# Design review: a minibinder against RaiA

The target is the ribosome-associated translation inhibitor RaiA from an Acidobacteriota bacterium.

Target sequence: MRLLLTGRQVEITSTLRRLVDARLAKLERRLGDALMSVQVVLSKEKNRFVAEIVTHARQDHILTGVGTAASWSASLTGAVKKVLQQAETVKGKWQQRKRSATSVRNLPPAVQVRAPRTRRRA

Starting binder sequence: SPEFENYVPDLDPDDPADRRFLVETVAEYDRKYGPRFREELLGSPSFRALLRRMPAARRELEERGLLPPQ

Here is the predicted structure of the unmutated complex.
Amino acid sequence: MRLLLTGRQVEITSTLRRLVDARLAKLERRLGDALMSVQVVLSKEKNRFVAEIVTHARQDHILTGVGTAASWSASLTGAVKKVLQQAETVKGKWQQRKRSATSVRNLPPAVQVRAPRTRRRA
Amino acid sequence: SPEFENYVPDLDPDDPADRRFLVETVAEYDRKYGPRFREELLGSPSFRALLRRMPAARRELEERGLLPPQ
Repeated sequence: MRLLLTGRQVEITSTLRRLVDARLAKLERRLGDALMSVQVVLSKEKNRFVAEIVTHARQDHILTGVGTAASWSASLTGAVKKVLQQAETVKGKWQQRKRSATSVRNLPPAVQVRAPRTRRRA
Repeated sequence: SPEFENYVPDLDPDDPADRRFLVETVAEYDRKYGPRFREELLGSPSFRALLRRMPAARRELEERGLLPPQ
């Protein structure tokens, strides 16, 4: 898995790296071949641990989740959950495209675009 | 210093997609976190090593004002 892990005034120890890898394993399993790369930024604010995850998925979809909690484990879990919530929205689009590869009802649409990602279209 | 790392790349410097991803990521981080974040990246031995092996990516970052010129 292509990963960039960055600490903003946070030391990336081997223990912290292993925790990040373990939390991202769920993301990798759920996205499979659609997962292109992952960026993780870790920071601290007073008593809170902030984990931001940006995932680049197929068709140039960008999925973002931020988790803030009293531990790295909880903040990373929260961030992964939010990325997976966004992935469910765009995953439907990936599944629809596969199934409609042979569709004859295609009007000559503009390219699927910059695709509005509205909840109504989920 | 080599024991403290605040940037851990898992990129193939010979892959053009990984070069583009690096450039886009640094630009995004600069917009989101500001120039102090760039300074943190430049302090990372791993980041510097990747840039030495990716001169086209380095040049693009310099052109965007995200790295100082060589």

All structures and binding changes here are computed rather than measured, and reflect how a structure prediction model rates each variant's interface.

## The binder's first helix and the target's sheet

The first design applies F21T to the starting binder, which serves as the reference. Binder Phe21, in the first helix, rests against the target's Arg2, Leu4, Ser37 and Gln39. The design scores below the reference and is set aside. It has no reliably placed complex to inspect, but threonine is probably too short to cover the surface that the ring spans.

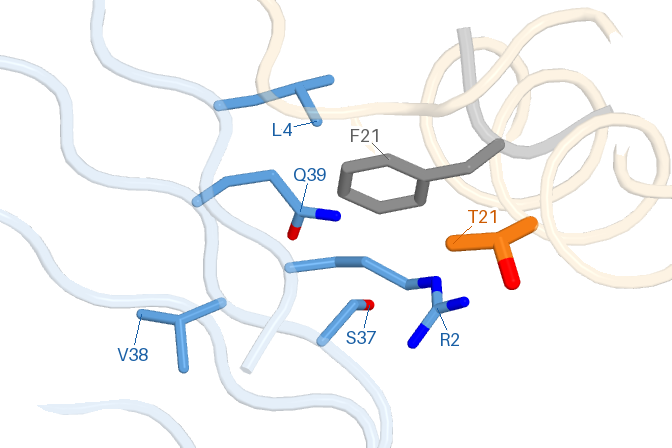
F21T beside target Arg2, Leu4, Ser37 and Gln39, with the old side chain in gray, the new one in orange and target residues in blue. In every panel, a dashed line is a polar contact in that particular model; a bond that most other predictions lack is treated as absent in the text.

F21R+Y33H replaces the same ring together with binder Tyr33, which lies against target Arg8 and Val41 and hydrogen bonds to Glu52. The pair is predicted to diminish binding and is dropped. The binder's placement is uncertain. Both edits put more polar groups against partly nonpolar surface, a plausible cost that cannot be divided between them.

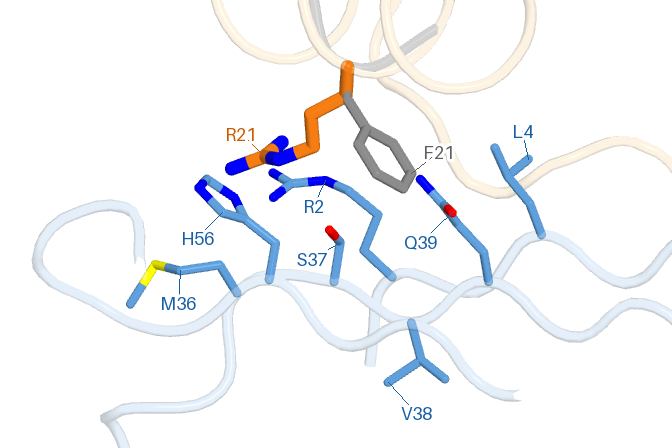
F21R laid onto the reference's pose, near target Arg2, Leu4, Ser37, Gln39 and His56.

In N6L+T25L, two polar binder residues become leucine. Loop residue Asn6 only grazes target Leu5 and Thr6, while Thr25 in the first helix contacts target Leu4 and hydrogen bonds to Gln39. This design ranks worse, so the reference stands. No dependable pose emerges. Leucine cannot make threonine's side-chain hydrogen bond, though the loop edit may also contribute.

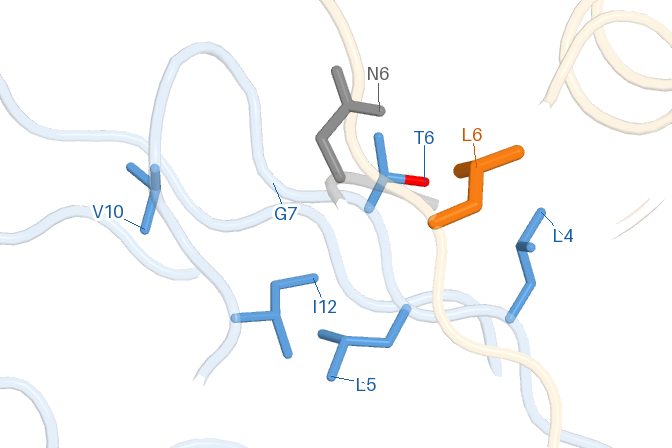
N6L among target Leu4, Leu5, Thr6, Gly7, Val10 and Ile12.

D18E+Y29F alters two sites in the first helix. Binder Asp18 forms a salt bridge with target Arg2, and binder Tyr29 covers target Gln39 and Val41. The result is expected to be a weaker binder and is not kept. With its contacts unresolved, the cause could be the longer acid fitting Arg2 poorly, the missing tyrosine hydroxyl, or both.

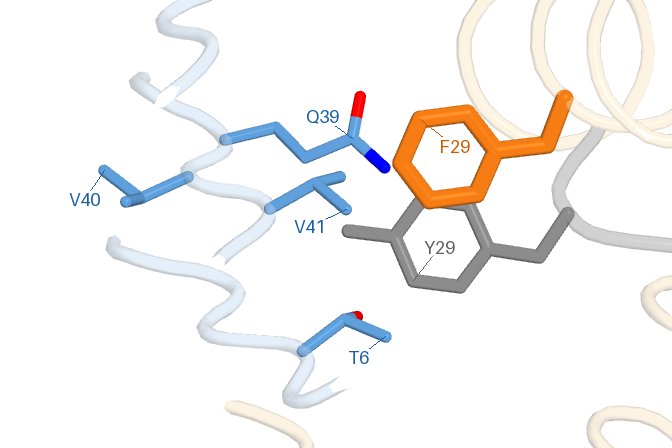
Y29F next to target Thr6, Gln39, Val40 and Val41.

Y33F removes only the hydroxyl of binder Tyr33, the group that hydrogen bonds to target Glu52, and leaves the ring that meets target Arg8 and Val41. It scores below the reference, and tyrosine stays. Although the complex cannot be modelled with confidence, so small a change suggests that the bond to Glu52 matters and ring packing alone is insufficient.

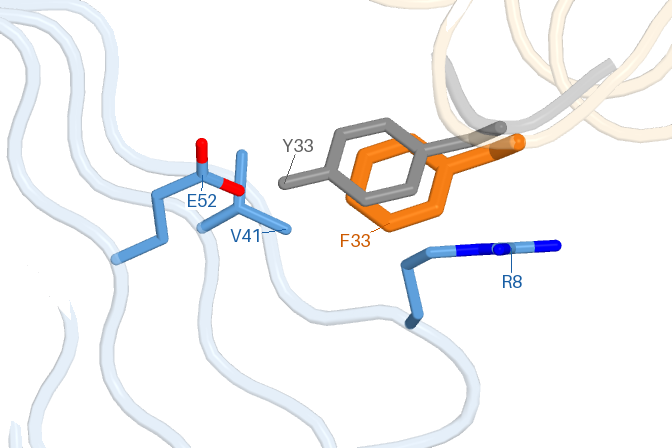
Y33F with target Arg8, Val41 and Glu52.

## The binder's strand and the flanking contacts

V8R puts a long, positive side chain on the binder's strand, where Val8 makes only glancing contact with target Leu3 and Leu4. The edit is predicted to boost binding, and this design becomes the reference.

Binder Arg8 now pairs its backbone with that of target Leu5, lies against Ile12 and Arg17, and hydrogen bonds to Ser14 and the backbone of Ile12. Elsewhere, binder Phe4 meets target Gln9, binder Tyr7 meets target Leu4, and binder Asp10 forms a salt bridge with target Arg17. Arginine's reach and hydrogen bond donors probably help seat the whole segment along the edge of the target's sheet.

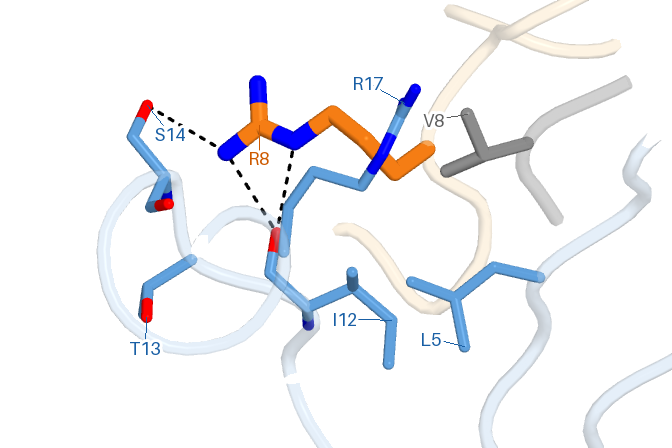
V8R beside target Leu5, Ile12, Thr13, Ser14 and Arg17.

F37M+E40M changes the second helix, where binder Phe37 leans on the target's Arg8 and binder Glu40 sits at the fringe of target Arg8 and Gln9. The design ranks far worse than the new reference and is discarded. Its docking is uncertain. Losing a flat ring against the target's arginine is a reasonable explanation, but neither edit is tested alone.

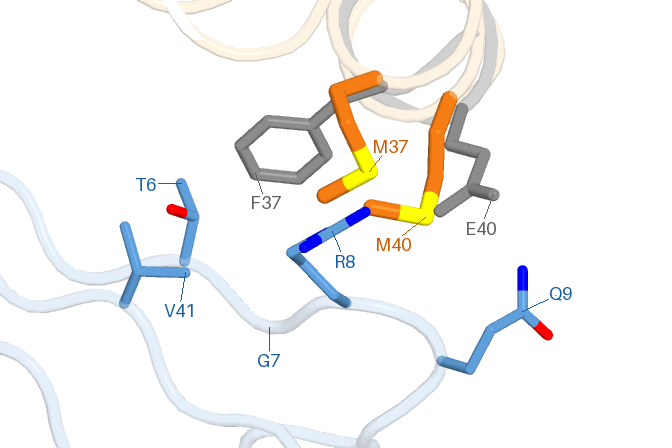
F37M+E40M laid onto the reference's pose, near target Thr6, Arg8, Gln9 and Val41.

L11I moves the branch point of a binder loop residue that touches target Leu4. The design scores below the reference, which keeps its leucine. Ile11 still contacts Leu4, but binder Arg8 loses its hydrogen bond to target Ser14. Branching closer to the backbone may shift the adjoining strand, though these contacts do not establish the cause.

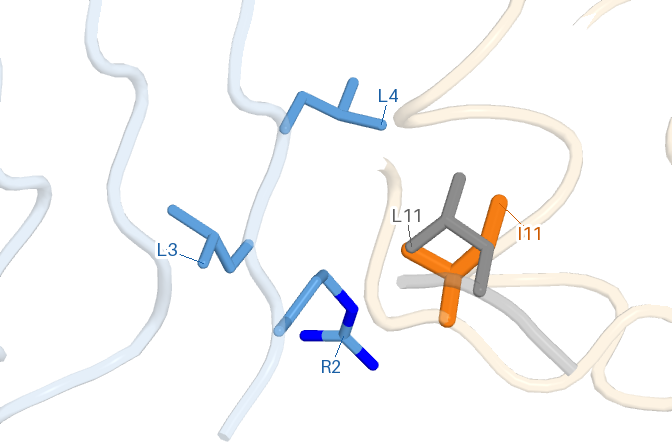
L11I near target Arg2, Leu3 and Leu4.

R8E reverses the charge of binder Arg8, which engages target Leu5, Ile12, Ser14 and Arg17. Predicted binding falls sharply, and arginine is retained. The variant finds no convincing pose. Glutamate could in principle pair with target Arg17, but it is shorter and its side chain cannot donate a hydrogen bond to a backbone carbonyl. Valine also lacks that reach and ability, which may explain why both trail arginine.

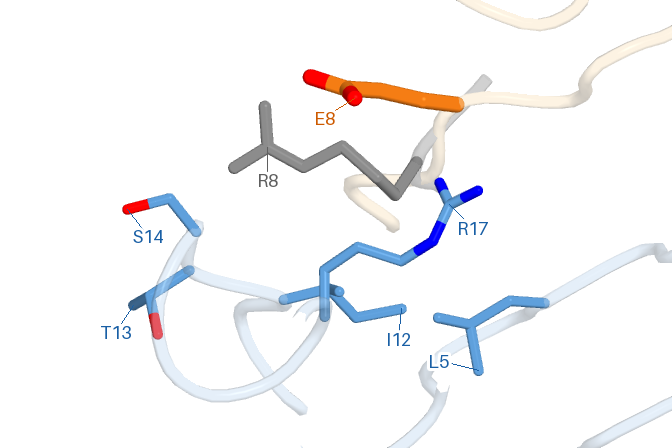
R8E with target Leu5, Ile12, Thr13, Ser14 and Arg17.

P9S edits the next strand position, where binder Pro9 just brushes target Arg17. The design scores far above the reference and takes its place, carrying V8R+P9S forward.

Ser9 itself makes only faint contact with target Leu3, Leu4 and Arg17. The gains appear elsewhere: binder Phe37 reaches target Thr6, and binder Glu40 hydrogen bonds to the backbone of target Gln9. Removing proline's rigid ring may let the strand and helices settle together. Binder Arg8 gives up its bond to target Ser14, so that bond appears dispensable.

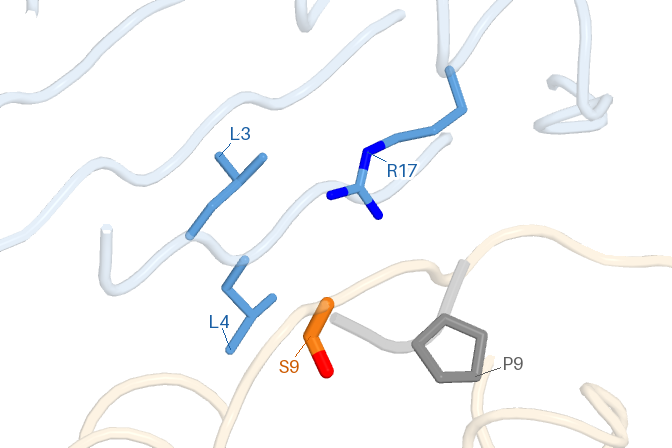
P9S near target Leu3, Leu4 and Arg17.

S9F places a large aromatic ring at the same site, where serine scarcely meets target Leu3, Leu4 and Arg17. This is expected to be a much weaker binder, so Ser9 remains. The model cannot place it reliably, perhaps because the ring crowds the space where the strands meet.

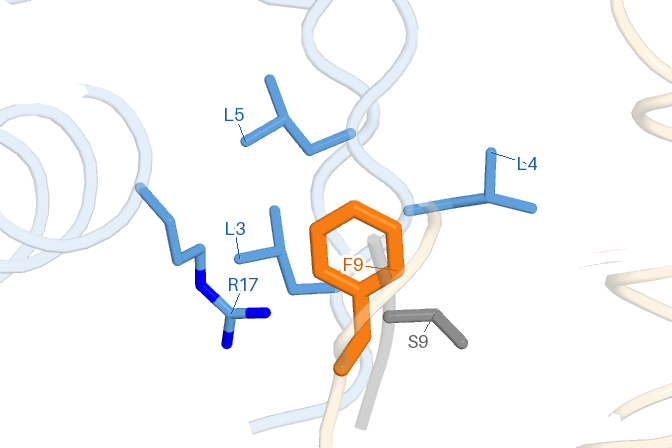
S9F laid onto the reference's pose, beside target Leu3, Leu4, Leu5 and Arg17.

## Packing across the sheet

Y29A strips the ring from binder Tyr29, which in this reference lies over target Thr6 and Val41. The design ranks far worse and is not adopted. Ala29 has only marginal contact with target Gln39, and binder Thr25 loses its hydrogen bond to that residue. The ring probably both covers the sheet and holds the helix in position for its neighbours.

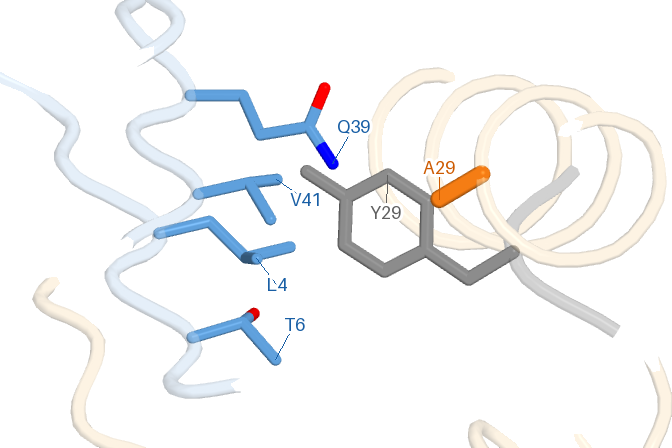
Y29A with target Leu4, Thr6, Gln39 and Val41.

S9V replaces binder Ser9, in light contact with target Leu3, Leu4 and Arg17, with a residue common in strands. It scores far below the reference, and serine is again retained.

Val9 packs against target Leu4, and binder Arg8 gains a salt bridge with target Asp21. However, that arginine no longer packs against target Ile12, and binder Tyr7 leaves target Thr6. The new contacts seem to come at the expense of a better strand arrangement. Since proline, phenylalanine and valine all trail serine, the position appears to favor a small, polar residue.

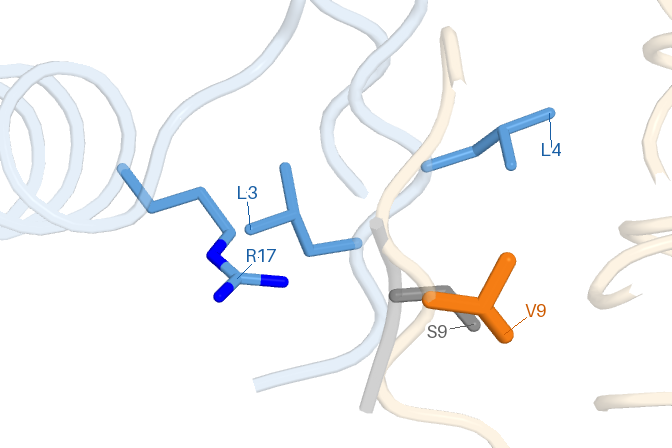
S9V beside target Leu3, Leu4 and Arg17.

## Polar contacts around the rim

E5R+E40V replaces two binder glutamates. Loop residue Glu5 pairs backbone to backbone with target Ile12, while Glu40 in the second helix touches target Gln9 and hydrogen bonds to its backbone. The combination is predicted to diminish binding greatly and is dropped. Its geometry is unresolved. Valine cannot supply a side-chain hydrogen bond, and the added positive charge may suit this arginine-rich target poorly, but the effects cannot be separated.

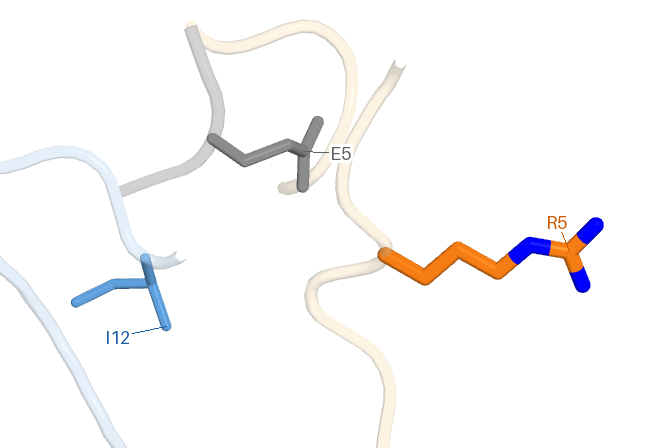
E5R laid onto the reference's pose, next to target Ile12.

D15E lengthens the binder loop residue Asp15, a salt-bridge partner of target Arg2, by one methylene. The design ranks worse, leaving the reference unchanged. Glu15 hardly reaches into contact with Arg2, and the bridge is gone. As the charge is the same, the placement of the carboxylate is probably what counts.

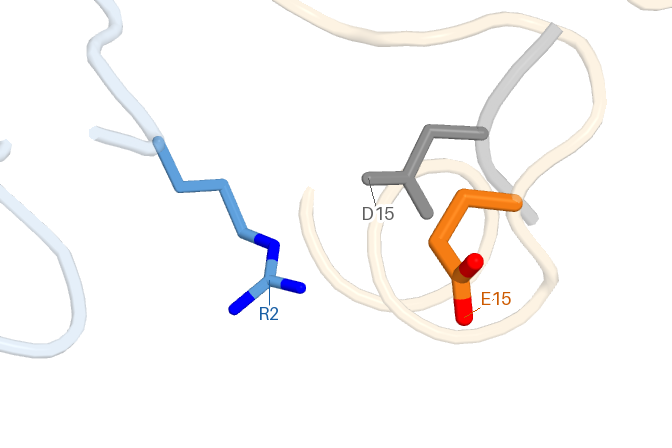
D15E with target Arg2.

K32Y exchanges binder Lys32, which forms a salt bridge from the first helix to target Glu52, for an aromatic residue. A far weaker binder is predicted, and lysine stays. Tyr32 loses the bridge and only skims target Gln112. Together with Y33F, this suggests that Glu52 is an important polar anchor.

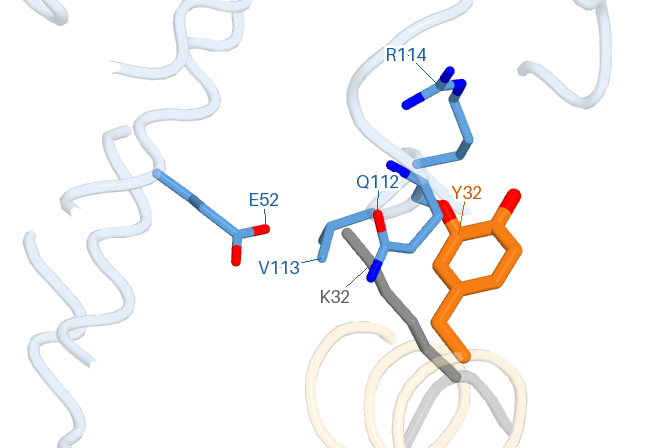
K32Y with target Glu52, Gln112, Val113 and Arg114.

D10G removes the side chain of binder Asp10, whose backbone hydrogen bonds to that of target Leu3. The design scores below the reference and is set aside. Gly10 has only slight contact with target Met1 and Leu3, the backbone bond disappears, and binder Tyr7 loses target Thr6. Glycine's flexibility likely frays the strand, so a side chain can matter even where the contact runs through the backbone.

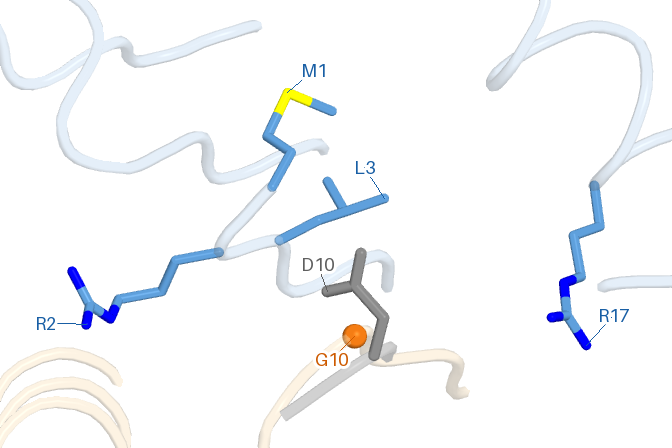
D10G near target Met1, Arg2, Leu3 and Arg17.

## The surface around target Leu4 and Thr6

T25S+Y29D changes neighbouring turns of the first helix. Binder Thr25 touches target Leu4 and hydrogen bonds to Gln39, and binder Tyr29 covers target Thr6 and Val41. The design ranks far worse and is not kept.

Ser25 now only grazes Leu4 and Gln39, and Asp29 does the same with Val41. A new contact between binder Leu11 and target Leu4 does not compensate. Lost packing and a charge near nonpolar Val41 are likely causes. The result agrees with Y29A, although the share of each edit is unknown.

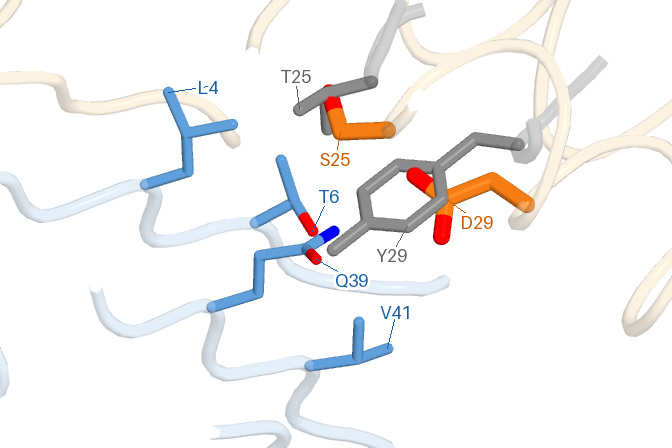
T25S+Y29D beside target Leu4, Thr6, Gln39 and Val41.

Y7F+L11I edits the strand and the loop after it. Binder Tyr7 rests on target Leu4 and Thr6, and binder Leu11 at this stage touches target Arg2. The pair is predicted to boost binding, and both edits enter the reference.

Phe7 keeps Leu4 but loses Thr6, Ile11 contacts Leu4 in place of Arg2, and binder Leu22 also joins in against Leu4. A tighter nonpolar cluster around this target leucine is a plausible reason. L11I alone ranks worse in the earlier Pro9 background, so the gain may come from Y7F, from the pairing, or from isoleucine behaving differently alongside Ser9.

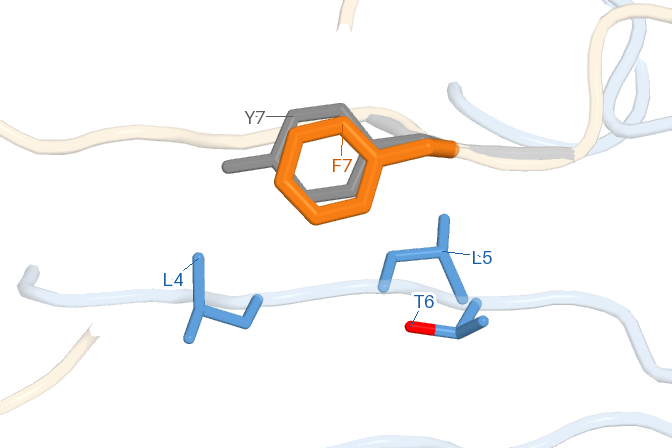
Y7F near target Leu4, Leu5 and Thr6.

## The whole interface

The best design overall carries Y7F+V8R+P9S+L11I. It scores far above the starting binder, and its interface is predicted with confidence.

Final binder sequence: SPEFENFRSDIDPDDPADRRFLVETVAEYDRKYGPRFREELLGSPSFRALLRRMPAARRELEERGLLPPQ

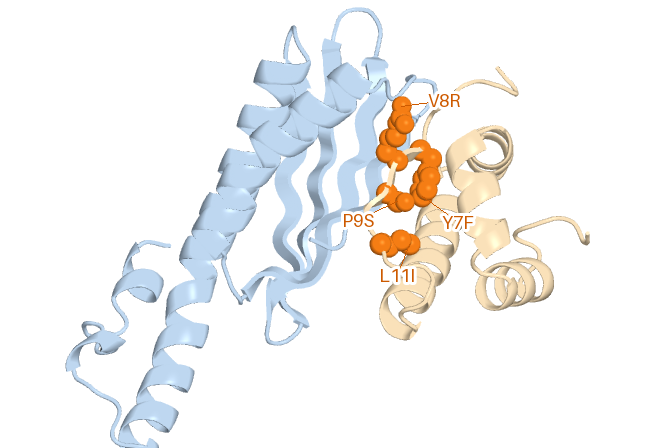
The whole final complex, with the target in pale blue, the binder in pale orange and the side chains that differ from the start as orange spheres.

The predictions favor a binder that adds a strand to the target's sheet and lays helices across its face. Binder Glu5, Asn6, Arg8 and Asp10 make backbone hydrogen bonds to target Ile12, Gly7, Leu5 and Leu3, respectively. Of the residues tried, binder position 8 does best with arginine, a long donor that reaches the backbone of target Ile12. Position 9 prefers small, polar serine, and position 10 prefers aspartate to glycine.

On the face of the sheet, the favored arrangement surrounds target Leu4 with nonpolar binder residues Phe7, Ile11, Phe21 and Leu22, while binder Thr25 hydrogen bonds to target Gln39. Aromatic rings at binder positions 29, 33 and 37 cover target Val41, Arg8 and Thr6. At the rim, binder Asp15 and Asp18 offer short acids to target Arg2, binder Lys32 and the Tyr33 hydroxyl hold target Glu52, and binder Glu40 bonds to the backbone of target Gln9. The evidence for binder positions 5, 6, 7, 18, 25, 37 and 40 comes only from combined edits and is less certain.

The predictions argue against shrinking the binder's rings at 21 and 29, placing an acid at 8, putting proline or a larger nonpolar residue at 9, and removing either partner of target Glu52. Even conservative edits such as D15E and Y33F are disfavored where they alter the group that makes a polar contact.